The target is the nucleoid-associated protein DC049_02235 from Spirochaetota, or possibly one domain of it.

Target sequence: MFPDMHKLAKLAMDLQQNISRTEKEMAAMEFEASAGGDMVKVKINGQHRLVAVKISDELFAGQDREMLEDLLIAAFNQAQELAEKAKNDIIKKTAGSIDPSVIGKFT

Starting nanobody, numbered sequentially along the chain: QVQLVESGGGLVQAEGSLRLSCLVSGDVRGIVSMGWYRQAPGKQREFVARIRSSGSIRYADSVRGRFTISKDNSKKTLYLQMGSLQPEDTAVYYCRLVSENNYWGQGTQVTVSS

A model of the two together, with the target as the first chain:
């Protein structure tokens, strides 16, 4: 017996809802990361765009360009990792709403 | 929890040598740099040497040619080999690890007598 067309339609709807929920949740989120403690702080949004950078007064006055550049890179990359982790966690959570018995029919 | 534990400080005669060690315990992610700083009485803490995550090394002008920074990743240990020591090198030496946080050791006293 070929797959039930009703069950295929439900799977497609569940997948679409999962994608839509993930996009909505990410859109409401911001991710903040620091490097060197409070020396550099970076904030990005759920679309991975940089929205804020804070450099401590001590780091700025110390004029250590090498440290500043390294900390900016580290903070930005860490913020991106947080965003990716949050996205994956949302996907994992909402994937539980997909009926696994429908998925099993295609395997 | 990340901790830095320094050892190897002490009293040494001018022109002598010491090797400082810094044992890193705990899980550290995203290391930016590891290095040594020092603070003499009445002075601000100053940079001595660092190894960046890229592997590049930088020394303060006052120690270049006399000090050598190195690390042993298998032992999670940072080293500072100090040669041709002078009384002006007398200070508390601090190990520093910079990552998502800024970690300092407790410091170890180095005293160079004339």
């Amino acid at each position: 017996m070929f797959p039930d067309m009703h069950k295929l339609a439900k799977l497609a709807m569940d997948l679409q809802q999962n994608i839509s929920r993930t996009e909505k949740e990410m859109a409401a989120m911001e991710f903040e990361a620091s490097a060197g403690g409070d020396m550099v702080k970076v904030k990005i949004n759920g679309q991975h765009r940089l929205v804020a950078v804070k450099i401590s007064d001590e780091l700025f006055a110390g004029q250590d360009r090498e440290m500043l550049e390294d900390l900016l890179i580290a903070a930005f990359n860490q913020a991106q990792e947080l965003a990716e982790k949050a996205k994956n966690d949302i996907i994992k959570k909402t994937a539980g709403s997909i009926d696994p018995s429908v998925i099993g029919k295609f395997t | 929890q990340v901790q830095l534990v320094e050892s190897g400080g002490g009293l040494v005669q001018a022109e002598g040598s010491l090797r400082l060690s810094c044992l890193v315990s705990g899980d550290v992610r995203g290391i930016v740099s590891m290095g040594w700083y020092r603070q003499a009485p009445g002075k601000q803490r100053e940079f001595v040497a660092r190894i960046r995550s890229s592997g590049s090394i930088r020394y303060a002008d006052s120690v270049r040619g006399r000090f050598t920074i190195s690390k042993d990743n298998s032992k999670k240990t940072l080293y500072l080999q100090m040669g041709s020591l002078q009384p002006e090198d007398t200070a508390v030496y601090y190990c520093r690890l910079v990552s998502e946080n800024n970690y300092w050791g407790q410091g170890t006293q180095v005293t160079v007598s004339s």

Every structure and binding outcome described here comes from computer prediction, and none has been measured.

What happens when the binder's CDR2 receives the substitution R52Y? Predicted binding is about the same, so the starting design remains the parent sequence, the best so far. R52 forms salt bridges with the target's E66 and D70, whereas Y52 hydrogen-bonds to D64 and rests against D64, E66 and M67. The binder also gains hydrogen bonds from S54 to E66 and from the E100 backbone to G36, plus a salt bridge from R96 to E58. The new contacts may offset the lost charge pairing.

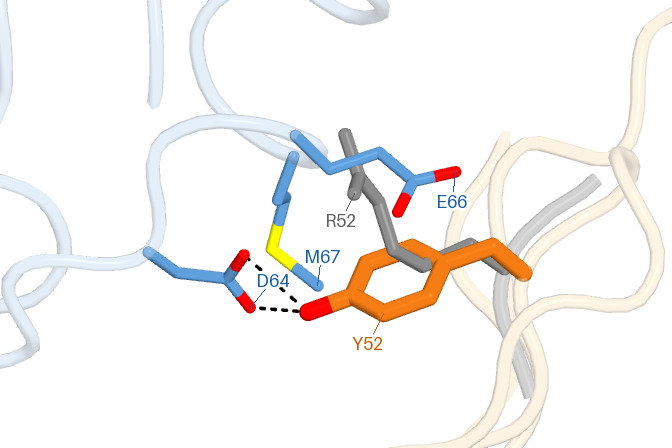
R52Y near D64, E66 and M67, with the old binder laid onto the new pose, the old side chain in gray, the new one in orange and target residues in blue. Here and below, any dashes link polar atoms that lie close in one sampled model; the discussion ignores those that don't recur across predictions.

How does N101Q, in the binder's CDR3, fare? It draws level with the parent sequence in the prediction and is not kept. Asparagine and glutamine both only graze the target loop at G36 and G37, so a slightly longer amide seems to find nothing new to hold.

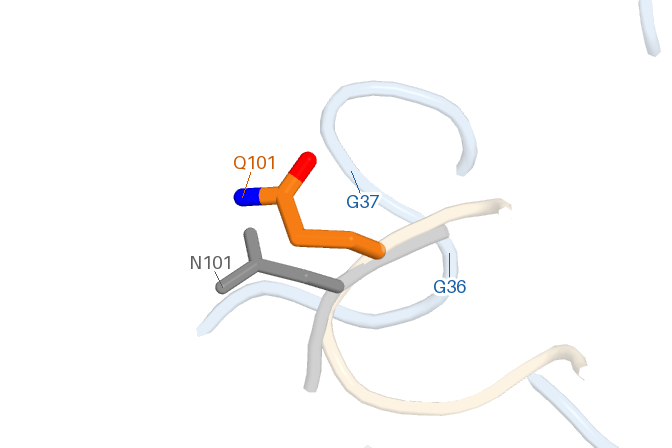
N101Q beside the target's G36 and G37.

What does R52K do in CDR2? It is expected to make little difference, and R52 stays. The binder's lysine lies against the target's D70 and keeps that salt bridge but gives up E66, while E100 gains a backbone hydrogen bond to G36. Pairing with E66 from this position appears dispensable.

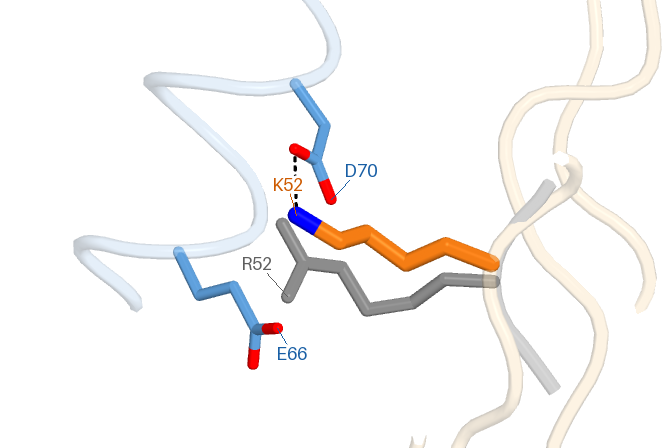
R52K with the target's E66 and D70.

What follows from S99F in CDR3? This substitution is expected to hurt and is dropped. The binder's S99 makes a backbone hydrogen bond with the backbone of the target's G36, but with phenylalanine the complex can no longer be modelled reliably. A bulky ring may disturb the loop shape that this bond requires.

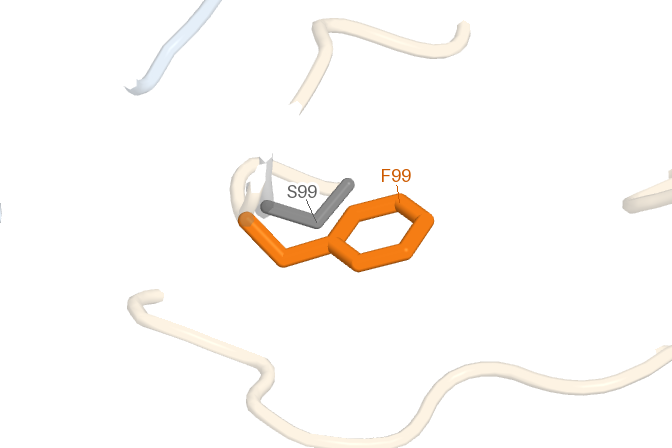
S99F, with no target residue near enough to draw.

How does the CDR3 substitution N101Y compare with the parent sequence? It comes out behind in the prediction. The binder's N101 only brushes the target's G36 and G37, yet tyrosine leaves the binding arrangement uncertain. Since glutamine is tolerated, the size or rigidity of the ring is a possible cause, though there are no dependable contacts to confirm it.

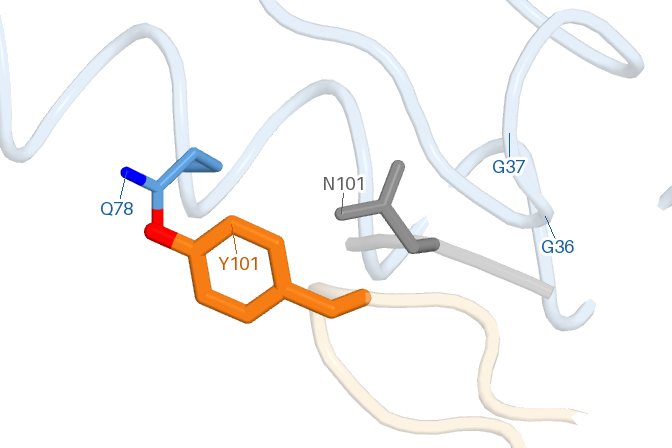
N101Y with the target's G36, G37 and Q78.

Back in CDR2, what is the effect of R52F? It is expected to hurt, so the parent sequence stands. Arginine's salt bridges to the target's E66 and D70 are impossible for phenylalanine, and no trustworthy pose emerges. Tyrosine is tolerated here, which suggests that a ring among these acidic residues needs a hydroxyl, such as the one Y52 offers to D64.

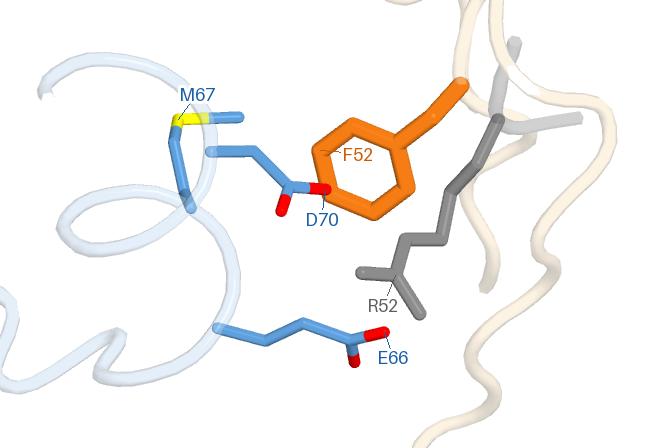
R52F near the target's E66, M67 and D70.

What does S99H bring to CDR3? It comes out behind in the prediction and is set aside. Where the binder's serine has a backbone bond to the target's G36, histidine yields no convincing placement at all. A polar ring thus meets the same fate as a nonpolar one, pointing to bulk or shape as the likely problem.

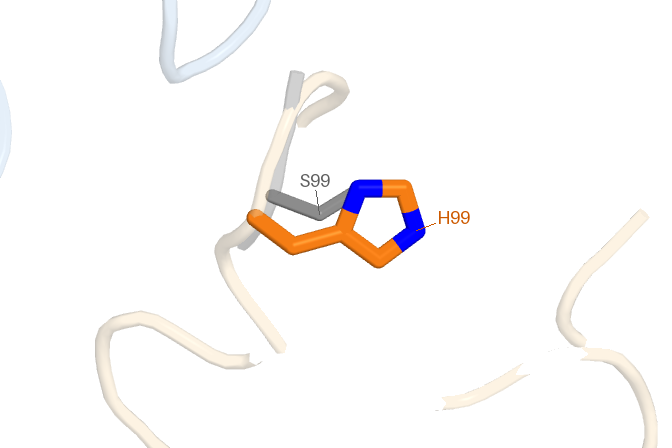
S99H, with no target residue within drawing range.

Next door in CDR3, how does V98L fare? It is expected to help, and it becomes the parent sequence. Both side chains lie against M67 on a target helix, and leucine's extra reach may improve the hydrophobic fit. The binder's E100 also gains a backbone hydrogen bond to G36, but that bond appears with R52Y and R52K without any predicted benefit, so it is unlikely to be the whole explanation.

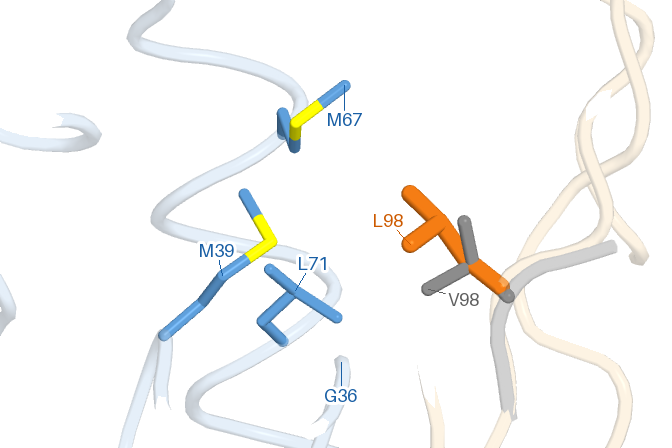
V98L among the target's G36, M39, M67 and L71.

With L98 in place, what does N102S do in CDR3? It comes out ahead in the prediction and is carried forward. The binder's N102 sits against the target's G36, while the smaller serine only skims G36 and G37. The gains lie in CDR2, where S56 now hydrogen-bonds to E66, and R58 bonds to the G62 backbone and leans on D64. Trimming one loop may let the whole nanobody settle more favorably.

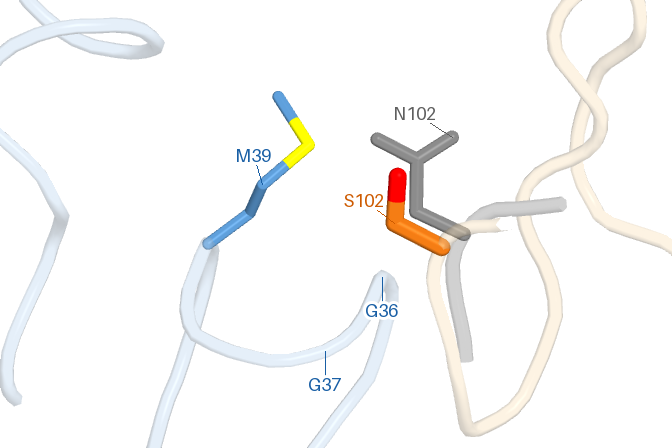
N102S beside the target's G36, G37 and M39.

At the same position, what comes of S102H? It is expected to hurt greatly, and S102 stays. Histidine makes more local contact than serine, pressing against the target's G36 and hydrogen-bonding to its backbone. Yet although the binder's R58 gains a salt bridge to E66, the CDR2 contacts acquired in the previous round vanish. A larger side chain here seems to gain its own foothold at the expense of the fit elsewhere.

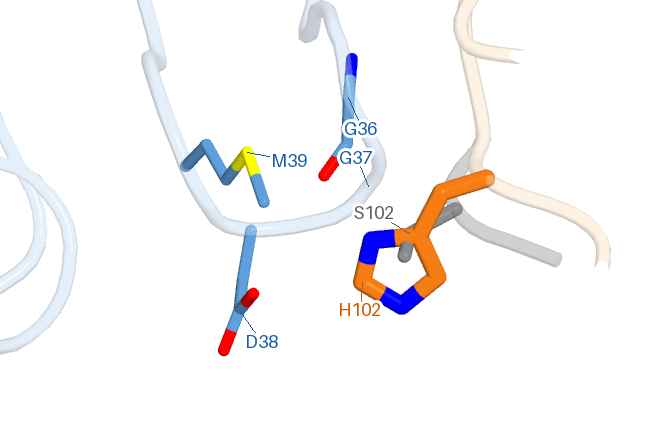
S102H with the target's G36, G37, D38 and M39.

How does S99T in CDR3 measure up? The prediction is essentially a tie, so serine is retained. Threonine preserves the backbone hydrogen bond with the target's G36, although the binder's E100 loses a hydrogen bond to Q78. Set beside the two ring substitutions, this suggests that position 99 accepts small side chains and contributes through its main chain.

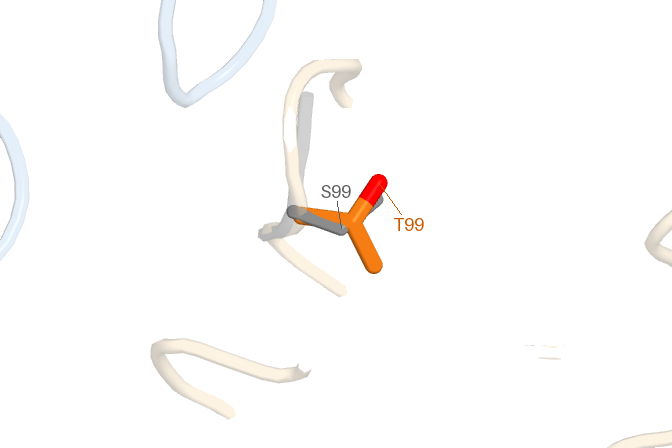
S99T, with no target residue close enough to appear.

What is the result of R58K in the binder's CDR2? It is expected neither to help nor to hurt, and is not adopted. Like arginine, lysine hydrogen-bonds to the backbone of the target's G62 and Q63 and lies along D64, but it lacks the salt bridge to D64. That bridge seems to matter little while the other contacts survive.

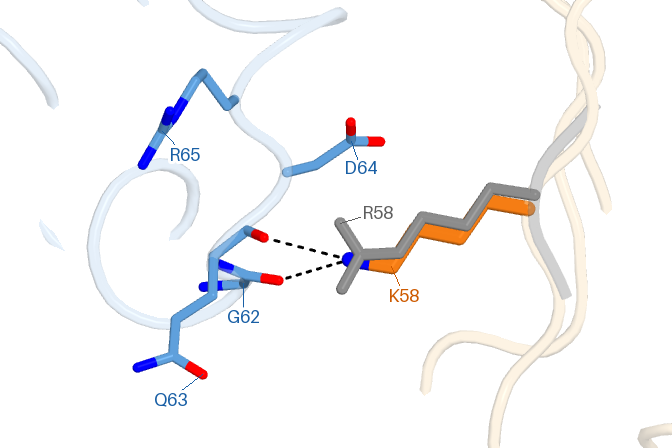
R58K near the target's G62, Q63, D64 and R65.

At the base of CDR3, what does R96Q do? It comes out far behind in the prediction and is discarded. In the parent sequence, the binder's R96 forms a salt bridge with E58 on a target helix. Glutamine is polar but shorter and uncharged, and with it the pose becomes unreliable, suggesting that this charge pair helps anchor the nanobody.

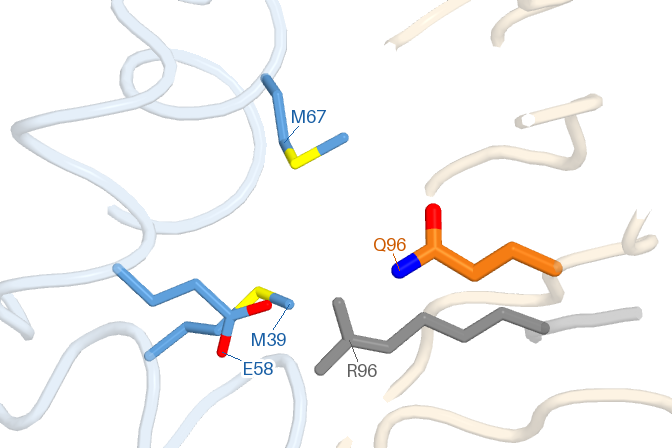
R96Q with the target's M39, E58 and M67.

How does R52L fare in CDR2? It is expected to help, and the new parent sequence carries L52, L98 and S102. The binder gives up arginine's salt bridges to the target's E66 and D70, and leucine nestles against E66 and M67. A compact hydrophobic contact with methionine may be worth more than exposed charge pairs, which compete with water. Y52 also reaches M67 without a predicted gain, and F52 does worse than arginine, so shape probably matters as well as hydrophobicity.

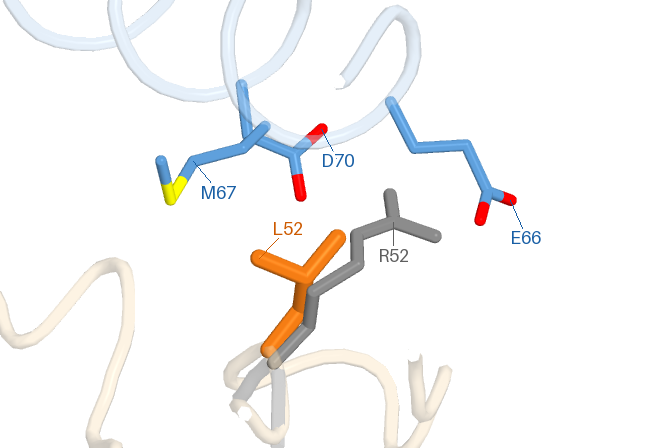
R52L against the target's E66, M67 and D70.

What happens with R96P in CDR3? It is expected to hurt badly and is not kept. The salt bridge to the target's E58 disappears, proline finds no lasting contact of its own, and the binder's E100 loses its hydrogen bond and packing with Q78. Besides removing the charge, proline restricts the backbone, which may unsettle the rest of the loop.

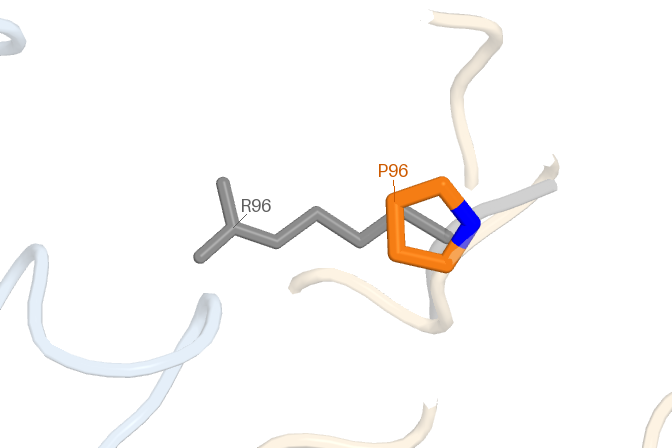
R96P with the old binder laid onto the new pose and no target residue near enough to show.

In CDR2, what is the effect of L52K? It comes out far behind the parent sequence in the prediction. Lysine forms salt bridges with the target's E66 and D70 but abandons leucine's contact with M67, and the binder's L98 loses its packing against L71. Lysine matches arginine in an earlier round, but the comparison is now with leucine, in a binder whose CDR3 has also changed. Here, charge pairs appear to be a poor trade for hydrophobic contact.

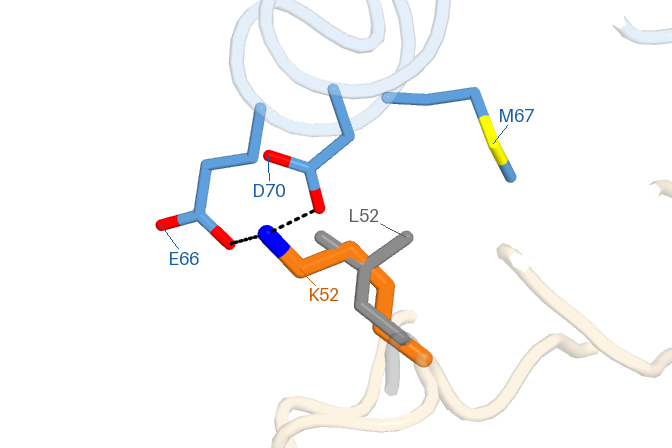
L52K with the target's E66, M67 and D70.

How does R58K in CDR2 fare when the parent sequence contains L52? Predicted binding is about unchanged, and R58 remains. The binder's lysine keeps the hydrogen bond to the target's G62 backbone, adds one to the Q63 backbone and still rests on D64, while losing the D64 salt bridge. In both backgrounds, either long, flexible, positive side chain seems to serve.

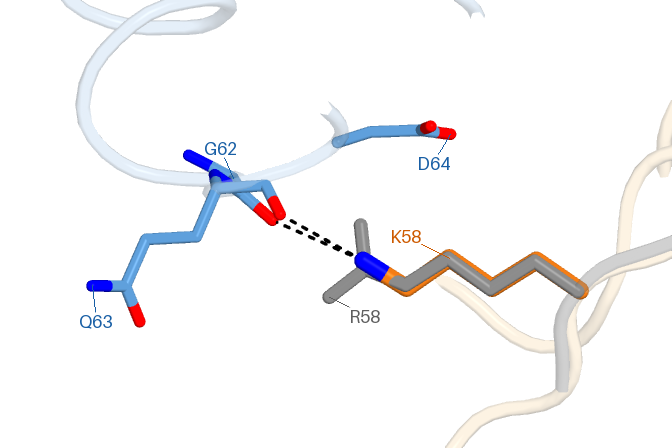
R58K alongside the target's G62, Q63 and D64.

What does R96Y do at the base of CDR3? This substitution is expected to hurt severely and is dropped. Tyrosine cannot reproduce the binder's salt bridge to the target's E58, and the modelled complex has no dependable arrangement. Glutamine, proline and tyrosine differ widely in shape, so the missing positive charge is the simplest shared explanation.

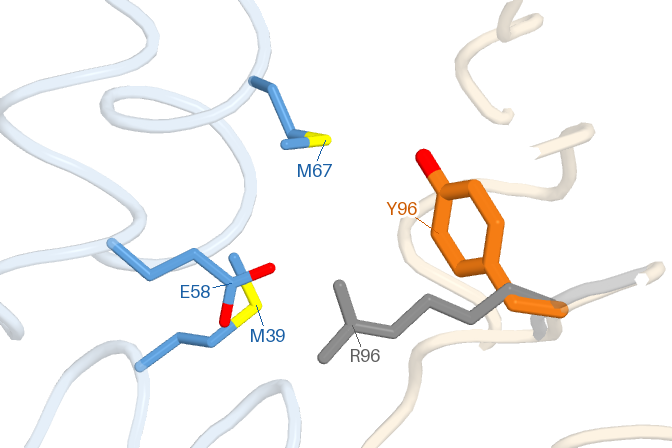
R96Y laid onto the earlier design's pose, with the target's M39, E58 and M67.

How does the binder respond to R58W in CDR2? It comes out far behind in the prediction, leaving the parent sequence in place. Arginine bonds to the target's G62 backbone and both packs and pairs with D64, whereas tryptophan gives no credible pose. A broad, uncharged ring is probably ill suited to a polar site that accepts arginine or lysine.

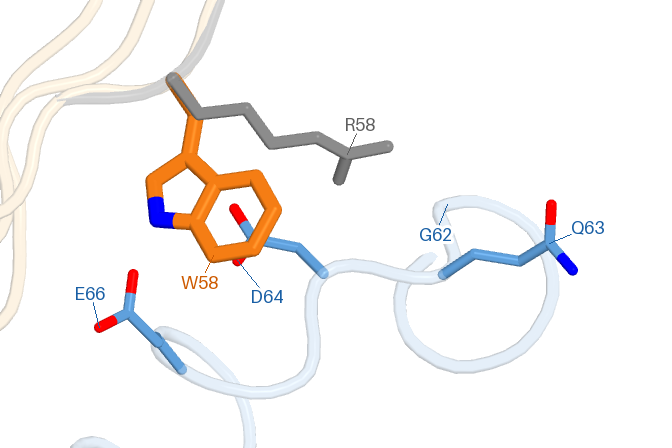
R58W laid onto the earlier design's pose, with the target's G62, Q63, D64 and E66.

The best design overall combines V98L, N102S and R52L. It comes out far ahead of the starting nanobody in the prediction, and its interface is modelled with confidence.

Final sequence: QVQLVESGGGLVQAEGSLRLSCLVSGDVRGIVSMGWYRQAPGKQREFVARILSSGSIRYADSVRGRFTISKDNSKKTLYLQMGSLQPEDTAVYYCRLLSENSYWGQGTQVTVSS

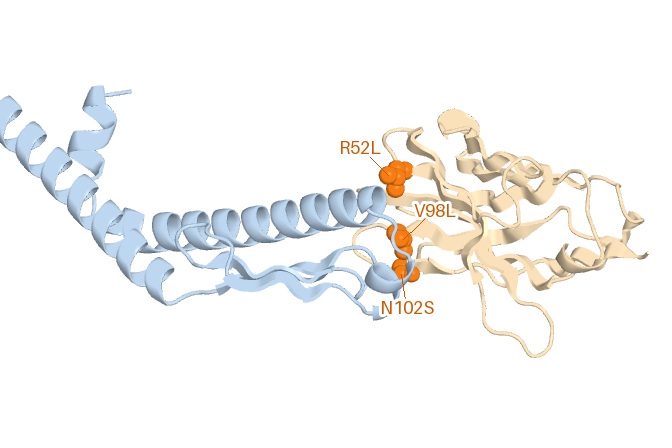
The whole final complex, with the target in pale blue, the binder in pale orange and the side chains that differ from the start as orange spheres.

For this target, the predictions favor hydrophobic packing around M67 and L71, surrounded by well-placed polar contacts. Leucine is the best residue tried at binder positions 52 and 98, with L52 against the target's E66 and M67, and L98 against G36, M39, M67 and L71. The binder's V32 adds contact with D70 and L71, S33 and R50 touch M67, R50 pairs with D64 and E66, and S56 hydrogen-bonds to E66, though none of these binder positions is varied.

Positive charge is favored selectively. The binder's R96, paired with the target's E58, tolerates none of the uncharged replacements tried, and position 58 takes arginine or lysine beside G62 and D64. At position 52, leucine is preferred to either, despite the acidic neighbors.

The target's G36 and G37 loop is held through the backbones of the binder's S99 and E100, with E100 also reaching Q78. Here the predictions favor modest side chains: serine or threonine at 99, asparagine or glutamine at 101, and serine at 102. They disfavor rings at those positions, phenylalanine at 52, tryptophan at 58, and giving up the arginine at 96.